# Tuning a minibinder against ArsD, swap by swap

The target is the arsenical resistance operon trans-acting repressor ArsD, from Rubinisphaera.

Target sequence: MRVEIFDRPLCCETGVCGPDIDPVLPQFASDVDWLKSQGIEVARYNLAHQPMEFANVRPVQQRLQDGGAEVLPIVLIEGDVVSEGYYPTRQALADWAGLDYEPSVTHEPLSSLPLLSDDDTDGPCCSTGGCC

Starting binder: SMDKRLDRLLKKTDDPKIRVFIIIFRILRREGAKEGIKRLKEYVKEYRKETEDPEVVELLIELIEEDLRNN

Backbone model:
């Protein structure tokens, strides 16, 4: 199973880029890491880093033409759009991926991971202490 | 303004890939993503050989280069 995430042009995927931290971004990065830990192939694309992918993937191309920036982020599962314009919850991602996720069970504390993840896809500006 | 020039360029083509390049450029400009704009320019240059509207692609390249010079 392949999940593709077409994200806004963020300087880093965790969103920790100065004083205006949107807490949904570190949470979503953790949720993506959880998907990867379940054996899901996940690709994240950032409009500032991989603009060609946004132009080449037909459902993404079409939605950007119709709605502009407001359609990002876009999430695809097996090439089909499952969400646009918001970051899905871990439960939603699990449901779409056909995974069992028990949010009432505390296997690990929420946001127990530091904002520096070993498996982050990009983030030299976040990992070195320099942000965009 | 650049936004008005981009709107006029959008009216000159029905090529969906050129149209999305223009939209991406507008987004990257607003976010100050200068390196993303440089990457976009290279992809737009590659596409001019494939499009039915190479004149529109050339105009877009000129606008991108102007933006990069002024920032």
């Amino acid at each position: 199973m392949r999940v593709e995430i077409f994200d806004r042009p963020l300087c880093c995927e965790t969103g920790v880029c100065g004083p205006d931290i949107d807490p949904v971004l570190p949470q979503f990065a953790s949720d993506v890491d959880w998907l990867k830990s379940q054996g899901i192939e996940v690709a994240r694309y950032n409009l500032a880093h991989q603009p060609m992918e946004f132009a080449n993937v037909r459902p993404v191309q079409q939605r950007l033409q119709d709605g502009g920036a407001e359609v990002l982020p876009i999430v695809l599962i097996e090439g089909d759009v499952v969400s646009e314009g918001y970051y899905p919850t871990r439960q939603a991602l699990a449901d779409w991926a056909g995974l069992d996720y028990e949010p009432s069970v505390t296997h690990e504390p929420l946001s127990s991971l530091p904002l520096l993840s070993d498996d982050d896809t990009d983030g030299p500006c976040c990992s070195t202490g320099g942000c965009c | 303004s650049m936004d008005k020039r981009l709107d006029r360029l959008l009216k000159k083509t029905d090529d969906p890939k050129i149209r999305v390049f223009i939209i991406i450029f507008r987004i990257l400009r607003r976010e100050g993503a200068k390196e993303g704009i440089k990457r976009l320019k290279e992809y737009v240059k590659e596409y001019r050989k494939e499009t039915e509207d190479p004149e529109v692609v050339e105009l877009l390249i000129e606008l991108i280069e102007e933006d990069l010079r002024n920032n």

Nothing here was measured: every structure and every effect on binding is a computed prediction.

## 1. R to I at position 39, Y to F at position 43

The binder's R39 hydrogen-bonds to the backbone of target A48 and rests against H49, while its Y43 meets target P51 and M52. Would these swaps likely compromise the binder's hold?

Prediction: Unlikely; the hold probably stays about the same.

I39 reaches target P51, and F43 keeps only M52. A new backbone hydrogen bond between binder G36 and target A48 may offset the one arginine made. The starting design remains the parent, the best so far and the basis for the next variant.

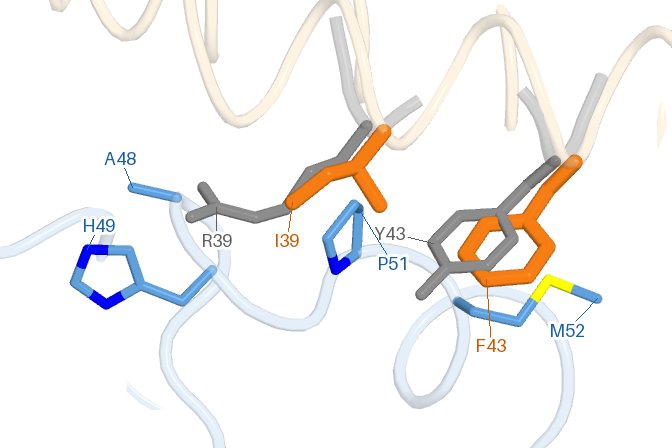
R to I at position 39 and Y to F at position 43, with old side chains gray, new ones orange, and target A48, H49, P51 and M52 blue. In every panel, a dashed line is a polar contact in that particular model; the text counts only contacts that most of the models share.

## 2. G to V at position 36

G36, in the binder's third helix, only grazes target A48. Would a valine variant be a stronger or a weaker candidate for binding?

Prediction: Weaker, it seems.

V36 presses against A48, but binder L28 loses target L47 and A48, and binder V20 loses L64. The added bulk probably nudges the second helix out of place.

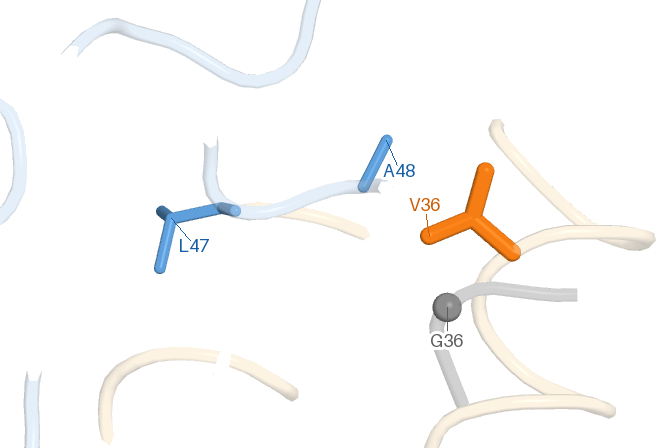
G to V at position 36, beside target L47 and A48.

## 3. R to L at position 39, L to Y at position 40

Binder R39 engages target A48 and H49, and neighboring L40 just brushes P51. How would binding shift with leucine and tyrosine in their places?

Prediction: It would likely weaken.

Y40 settles against target P51, while L39 makes no hydrogen bond and hardly reaches A48 or H49. The unreplaced bond may be the cost, though the bulky tyrosine could also contribute.

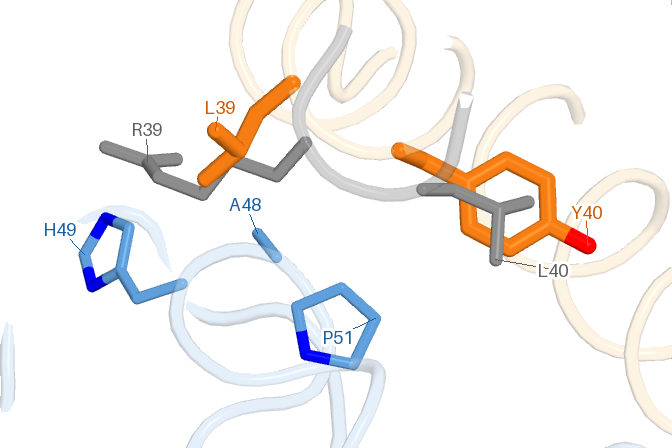
R to L at position 39 and L to Y at position 40, with target A48, H49 and P51.

## 4. P to Y at position 16

P16, early in the binder's second helix, lightly touches target Q61 and Q65. Would tyrosine here likely compromise the hold?

Prediction: Yes, it likely would.

Y16 leans on target Q61, but binder V20 loses L64. Proline often suits the start of a helix, and a large ring in its place may alter how this one sits.

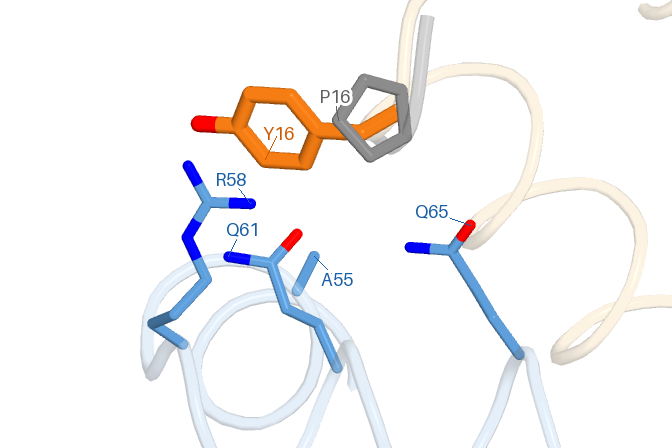
P to Y at position 16, near target A55, R58, Q61 and Q65.

## 5. K to Q at position 17, R to S at position 19

Binder K17 hydrogen-bonds to target N56, and binder R19 skims Q65. Would this double swap make a stronger or a weaker candidate?

Prediction: Weaker, it seems.

Q17 hydrogen-bonds to target Q61 and the backbone of A55, and S19 stays marginal. Meanwhile binder V20 and L28 lose target L64 and P9, respectively. The new polar bonds may not repay the lost nonpolar contact, but neither swap can be singled out.

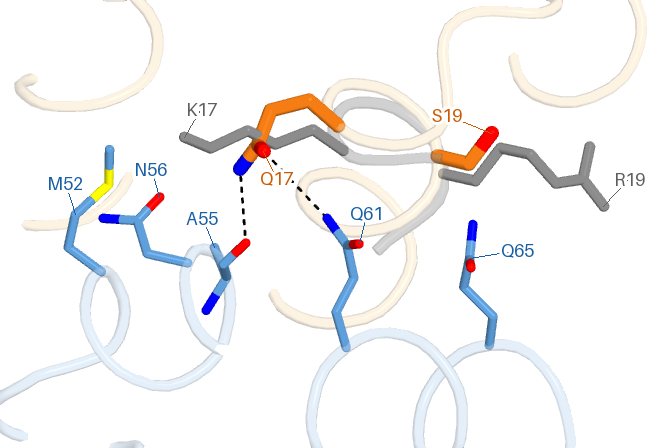
K to Q at position 17 and R to S at position 19, with target A55, N56, Q61 and Q65.

## 6. F to L at position 21, L to M at position 28

On the binder's second helix, F21 covers target A55, and L28 sits against target P9, L47 and A48. How would binding shift with both swaps?

Prediction: It would probably not shift.

L21 makes only faint contact with target M52 and A55. M28 keeps L47 and A48 and trades P9 for P51. Both replacements are hydrophobic, which may explain why the pair is tolerated. The parent stays.

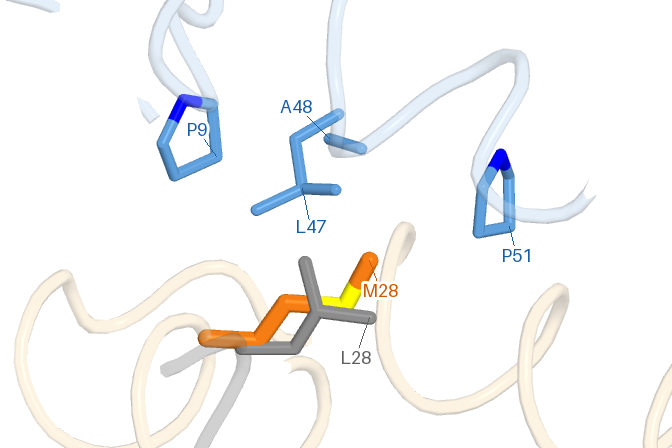
L to M at position 28, among target P9, L47, A48 and P51.

## 7. I to L at position 23

The binder's I23 lies against L64 and Q65 on a target helix. Would leucine likely compromise the hold?

Prediction: Yes, the hold would likely loosen.

L23 keeps L64 but gives up Q65. The two side chains are the same size, so the position of the branch probably matters here.

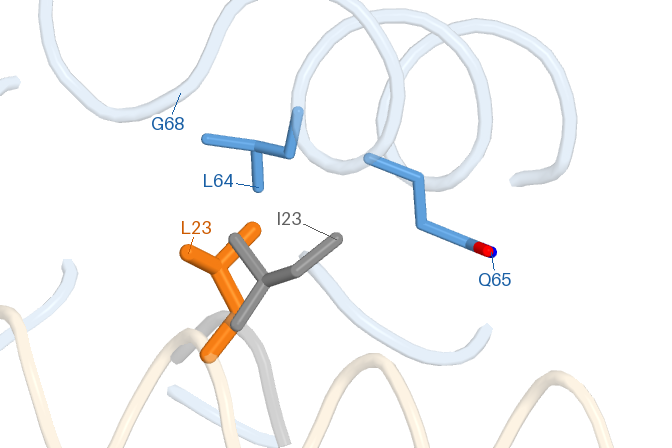
I to L at position 23, facing target L64, Q65 and G68.

## 8. L to E at position 28

Binder L28 nestles among the target's loop residues P9, L47 and A48. Would a glutamate variant be a stronger or a weaker candidate?

Prediction: Weaker, it seems.

E28 retains only L47. Taking a charge out of water is costly, and this nonpolar patch appears to offer little in return. That fits the earlier tolerance of methionine.

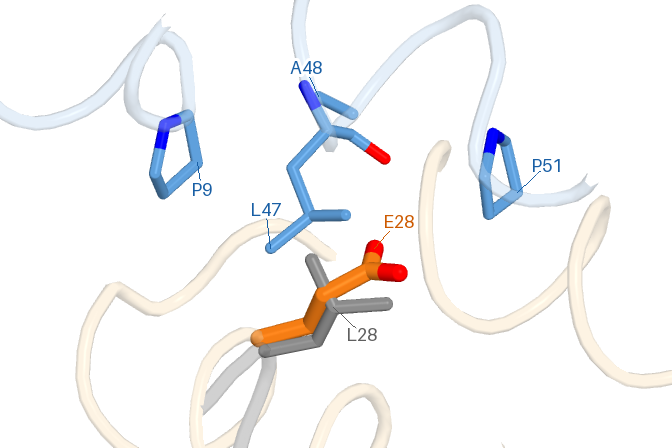
L to E at position 28, among target P9, L47, A48 and P51.

## 9. K to E at position 17, F to D at position 21

Binder K17 bonds to target N56, and binder F21 lies over A55. How would binding shift if both became acidic?

Prediction: It would likely weaken.

E17 and D21 scarcely reach target Q61 and A55. Binder I24 gains target F54 and A55, and binder G36 bonds to the A48 backbone, but L28 loses target P9 and A48. The acids probably cover this surface poorly, though their separate effects are unknown.

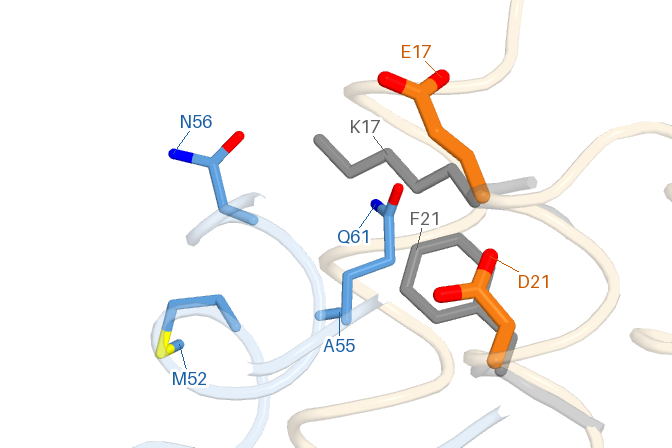
K to E at position 17 and F to D at position 21, with target M52, A55, N56 and Q61.

## 10. L to V at position 40

L40, on the binder's third helix, makes glancing contact with target P51. Would valine likely compromise the hold?

Prediction: Unlikely; the hold probably stays the same.

V40 sits more fully against P51, apparently without enough benefit to matter. The swap is not kept.

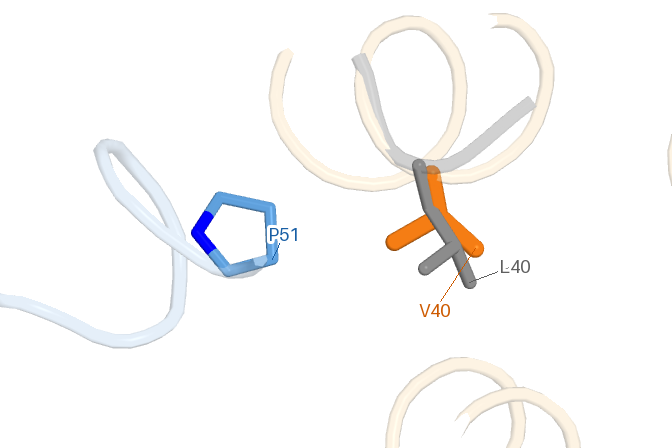
L to V at position 40, beside target P51.

## 11. E to A at position 35, R to T at position 39

Binder E35 has no steady partner on the target, whereas R39 engages target A48 and H49. Would shortening both give a stronger or a weaker candidate?

Prediction: Weaker, it seems.

A35 grazes target A48, and T39 meets P51. As in variant 3, the hydrogen bond to A48 disappears with nothing replacing it, a plausible cause of the decline.

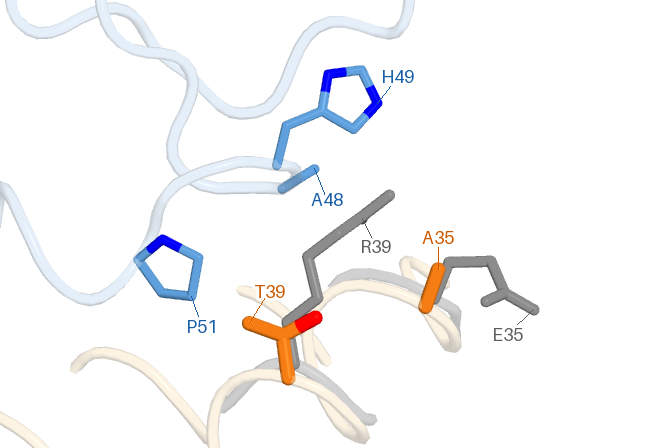
E to A at position 35 and R to T at position 39, with target A48, H49 and P51.

## 12. K to A at position 11

K11, in the binder's first helix, makes no lasting target contact. How would binding shift with alanine there?

Prediction: It would probably not shift.

A11 also stays clear of the target, which likely explains the indifference. The parent is unchanged.

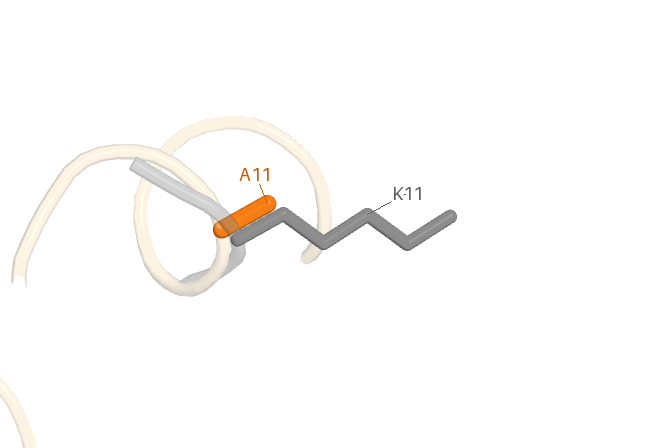
K to A at position 11, with no target residue close enough to draw.

## 13. K to M at position 17

The charged tip of binder K17 hydrogen-bonds to target N56. Would methionine likely compromise the hold?

Prediction: Unlikely; the hold would probably tighten.

M17 gives up that bond and lies against target A55. An exposed hydrogen bond competes with water, so covering alanine with a flexible, nonpolar side chain may be worth more. This variant becomes the parent.

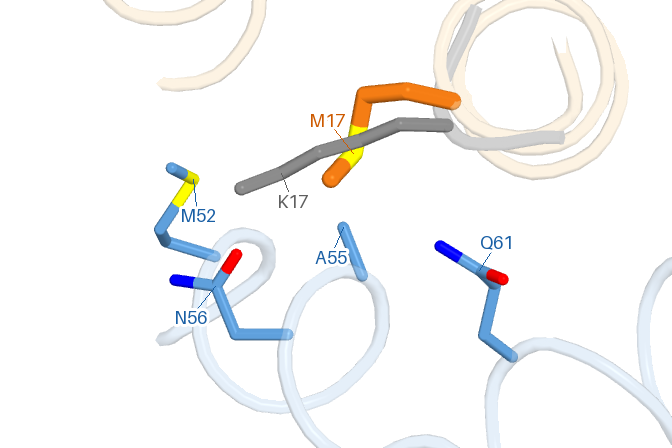
K to M at position 17, near target M52, A55, N56 and Q61.

## 14. M to L at position 17, I to V at position 24

In the new parent, M17 contacts target A55 and I24 contacts target L47. Would these swaps make a stronger or a weaker candidate?

Prediction: Much weaker, it seems.

L17 and V24 keep the same partners, although binder V20 loses target L64. The contacts alone don't explain so large a drop. Valine may underfill the space by L47, or branched leucine may fit less well than methionine.

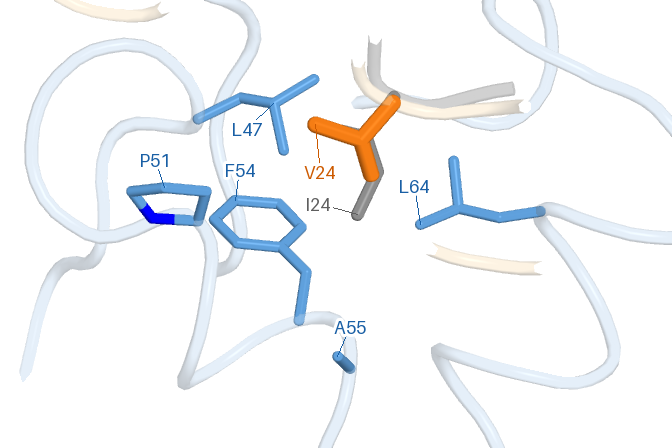
I to V at position 24, among target L47, P51, F54, A55 and L64.

## 15. K to A at position 11, E to D at position 31

Binder K11 is off the interface, while E31, late in the second helix, touches target P9. How would binding shift with both swaps?

Prediction: It would probably not shift.

A11 finds no partner and D31 still reaches P9, so the shorter acid appears sufficient. Neither swap is carried forward.

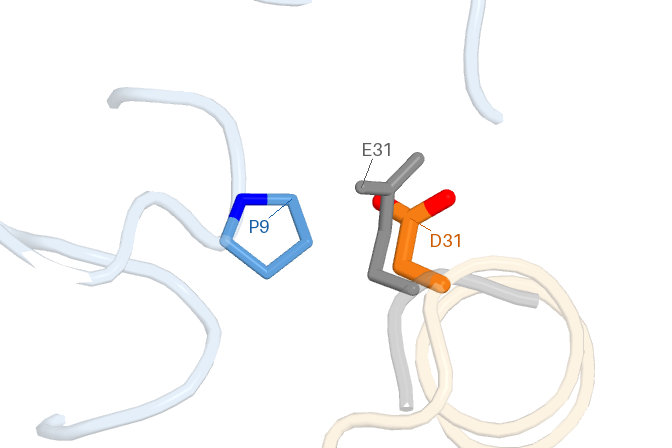
E to D at position 31, beside target P9.

## 16. L to V at position 40, K to R at position 45

In this parent, L40 rests on target P51, and K45, further along the same binder helix, has no steady target contact. Would these swaps likely compromise the hold?

Prediction: Unlikely; the hold would probably tighten.

V40 keeps P51 and R45 stays off the target, leaving the gain unexplained by contacts. Valine alone was neutral in variant 10, so the cause could be R45, the pairing, or the presence of M17. Both swaps join the parent.

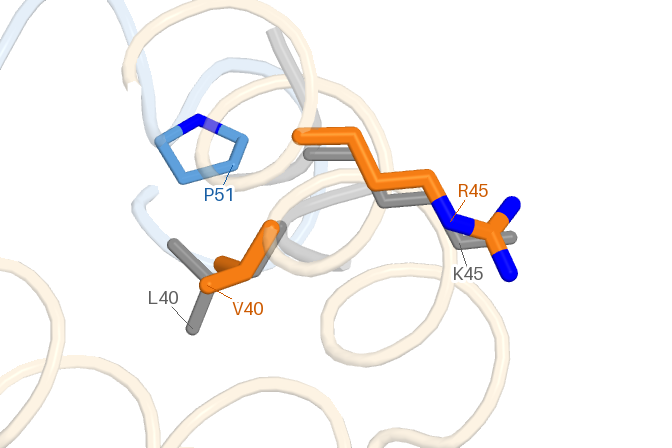
L to V at position 40 and K to R at position 45, with target P51.

## 17. M to K at position 17

Binder M17 lies against target A55. Would restoring the original lysine give a stronger or a weaker candidate?

Prediction: Weaker, it seems.

K17 recovers its hydrogen bond to target N56, while binder I27 loses P9. This mirrors variant 13 and supports the idea that methionine's fit against A55 outweighs that bond.

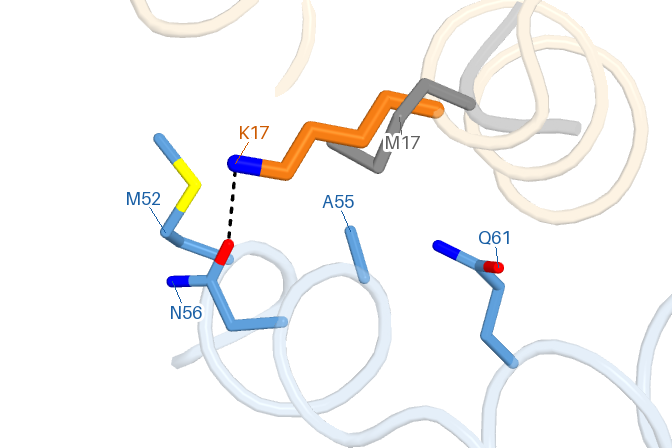
M to K at position 17, near target M52, A55, N56 and Q61.

## 18. K to R at position 4, Y to M at position 43

K4, in the binder's first helix, has no steady target contact, while its Y43 covers target P51 and M52. How would binding shift with both swaps?

Prediction: It would probably strengthen.

M43 keeps both partners, R4 stays off the interface, and binder F21 loses a contact with target M52. Flexible methionine may fit this nonpolar surface better than a rigid ring, though R4's share cannot be separated. This variant becomes the parent.

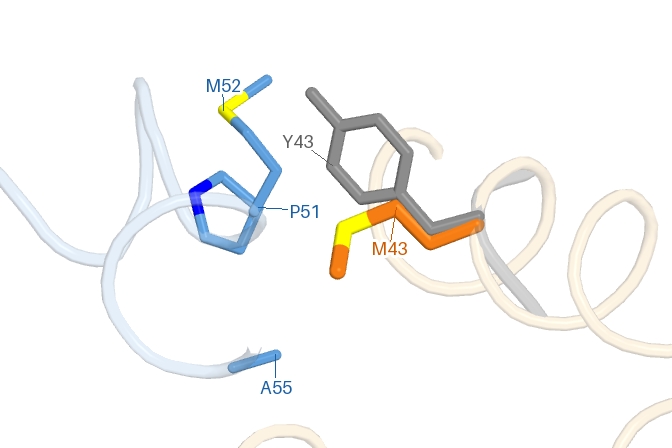
Y to M at position 43, with target P51, M52 and A55.

## 19. L to K at position 10, E to D at position 62

L10 and E62, in the binder's first and fourth helices, have no stable contact with the target. Would these swaps likely compromise the hold?

Prediction: Unlikely; the hold probably stays the same.

Neither new residue engages the target, which may be why little changes. Binder I23 picks up target Q65 without evident benefit, and the parent stands.

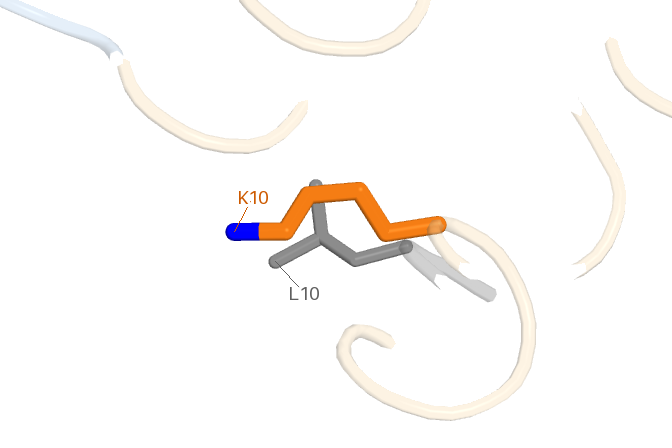
L to K at position 10, with no target residue close enough to draw.

## What ArsD wants from a binder

The best design is variant 18, predicted to be a far better candidate than the start. It carries R4, M17, V40, M43 and R45.

Final binder: SMDRRLDRLLKKTDDPMIRVFIIIFRILRREGAKEGIKRVKEMVREYRKETEDPEVVELLIELIEEDLRNN

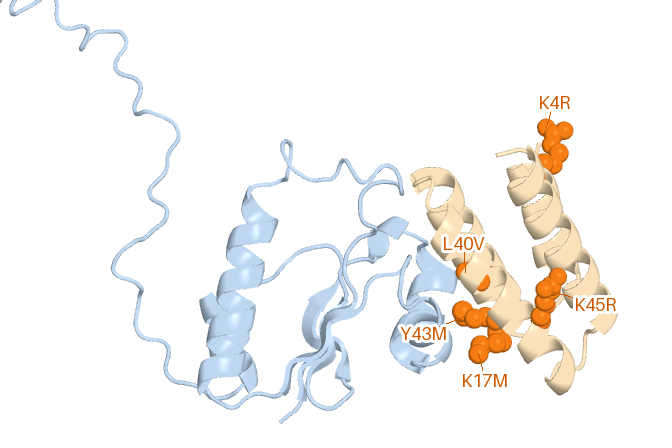
The final complex, with the target pale blue, the binder pale orange, and side chains that differ from the start as orange spheres.

The predictions favor a largely hydrophobic face on the binder's second helix. M17, V20 and F21 gather around target A55, and I24, I27 and L28 around target L47. Methionine at position 17 is the one gain isolated by a single swap. Position 28 appears to need a nonpolar side chain, and isoleucine is preferred to leucine at 23. Binder V20 also reaches target L64, and every variant that loses this contact is predicted to be weaker.

On the third helix, the predictions favor glycine over valine at position 36 and a hydrogen bond to the backbone of target A48, supplied here by R39. Nonpolar V40 and M43 cover target P51, with M43 also reaching M52, although each was adopted alongside an arginine away from the interface.

The predictions disfavor charge at position 28, acids at 17 and 21 together, tyrosine at 16, and losing the A48 bond without a substitute. The largest predicted setback comes from pairing leucine at 17 with valine at 24, which suggests that side chains facing this target need a close fit as well as nonpolar chemistry.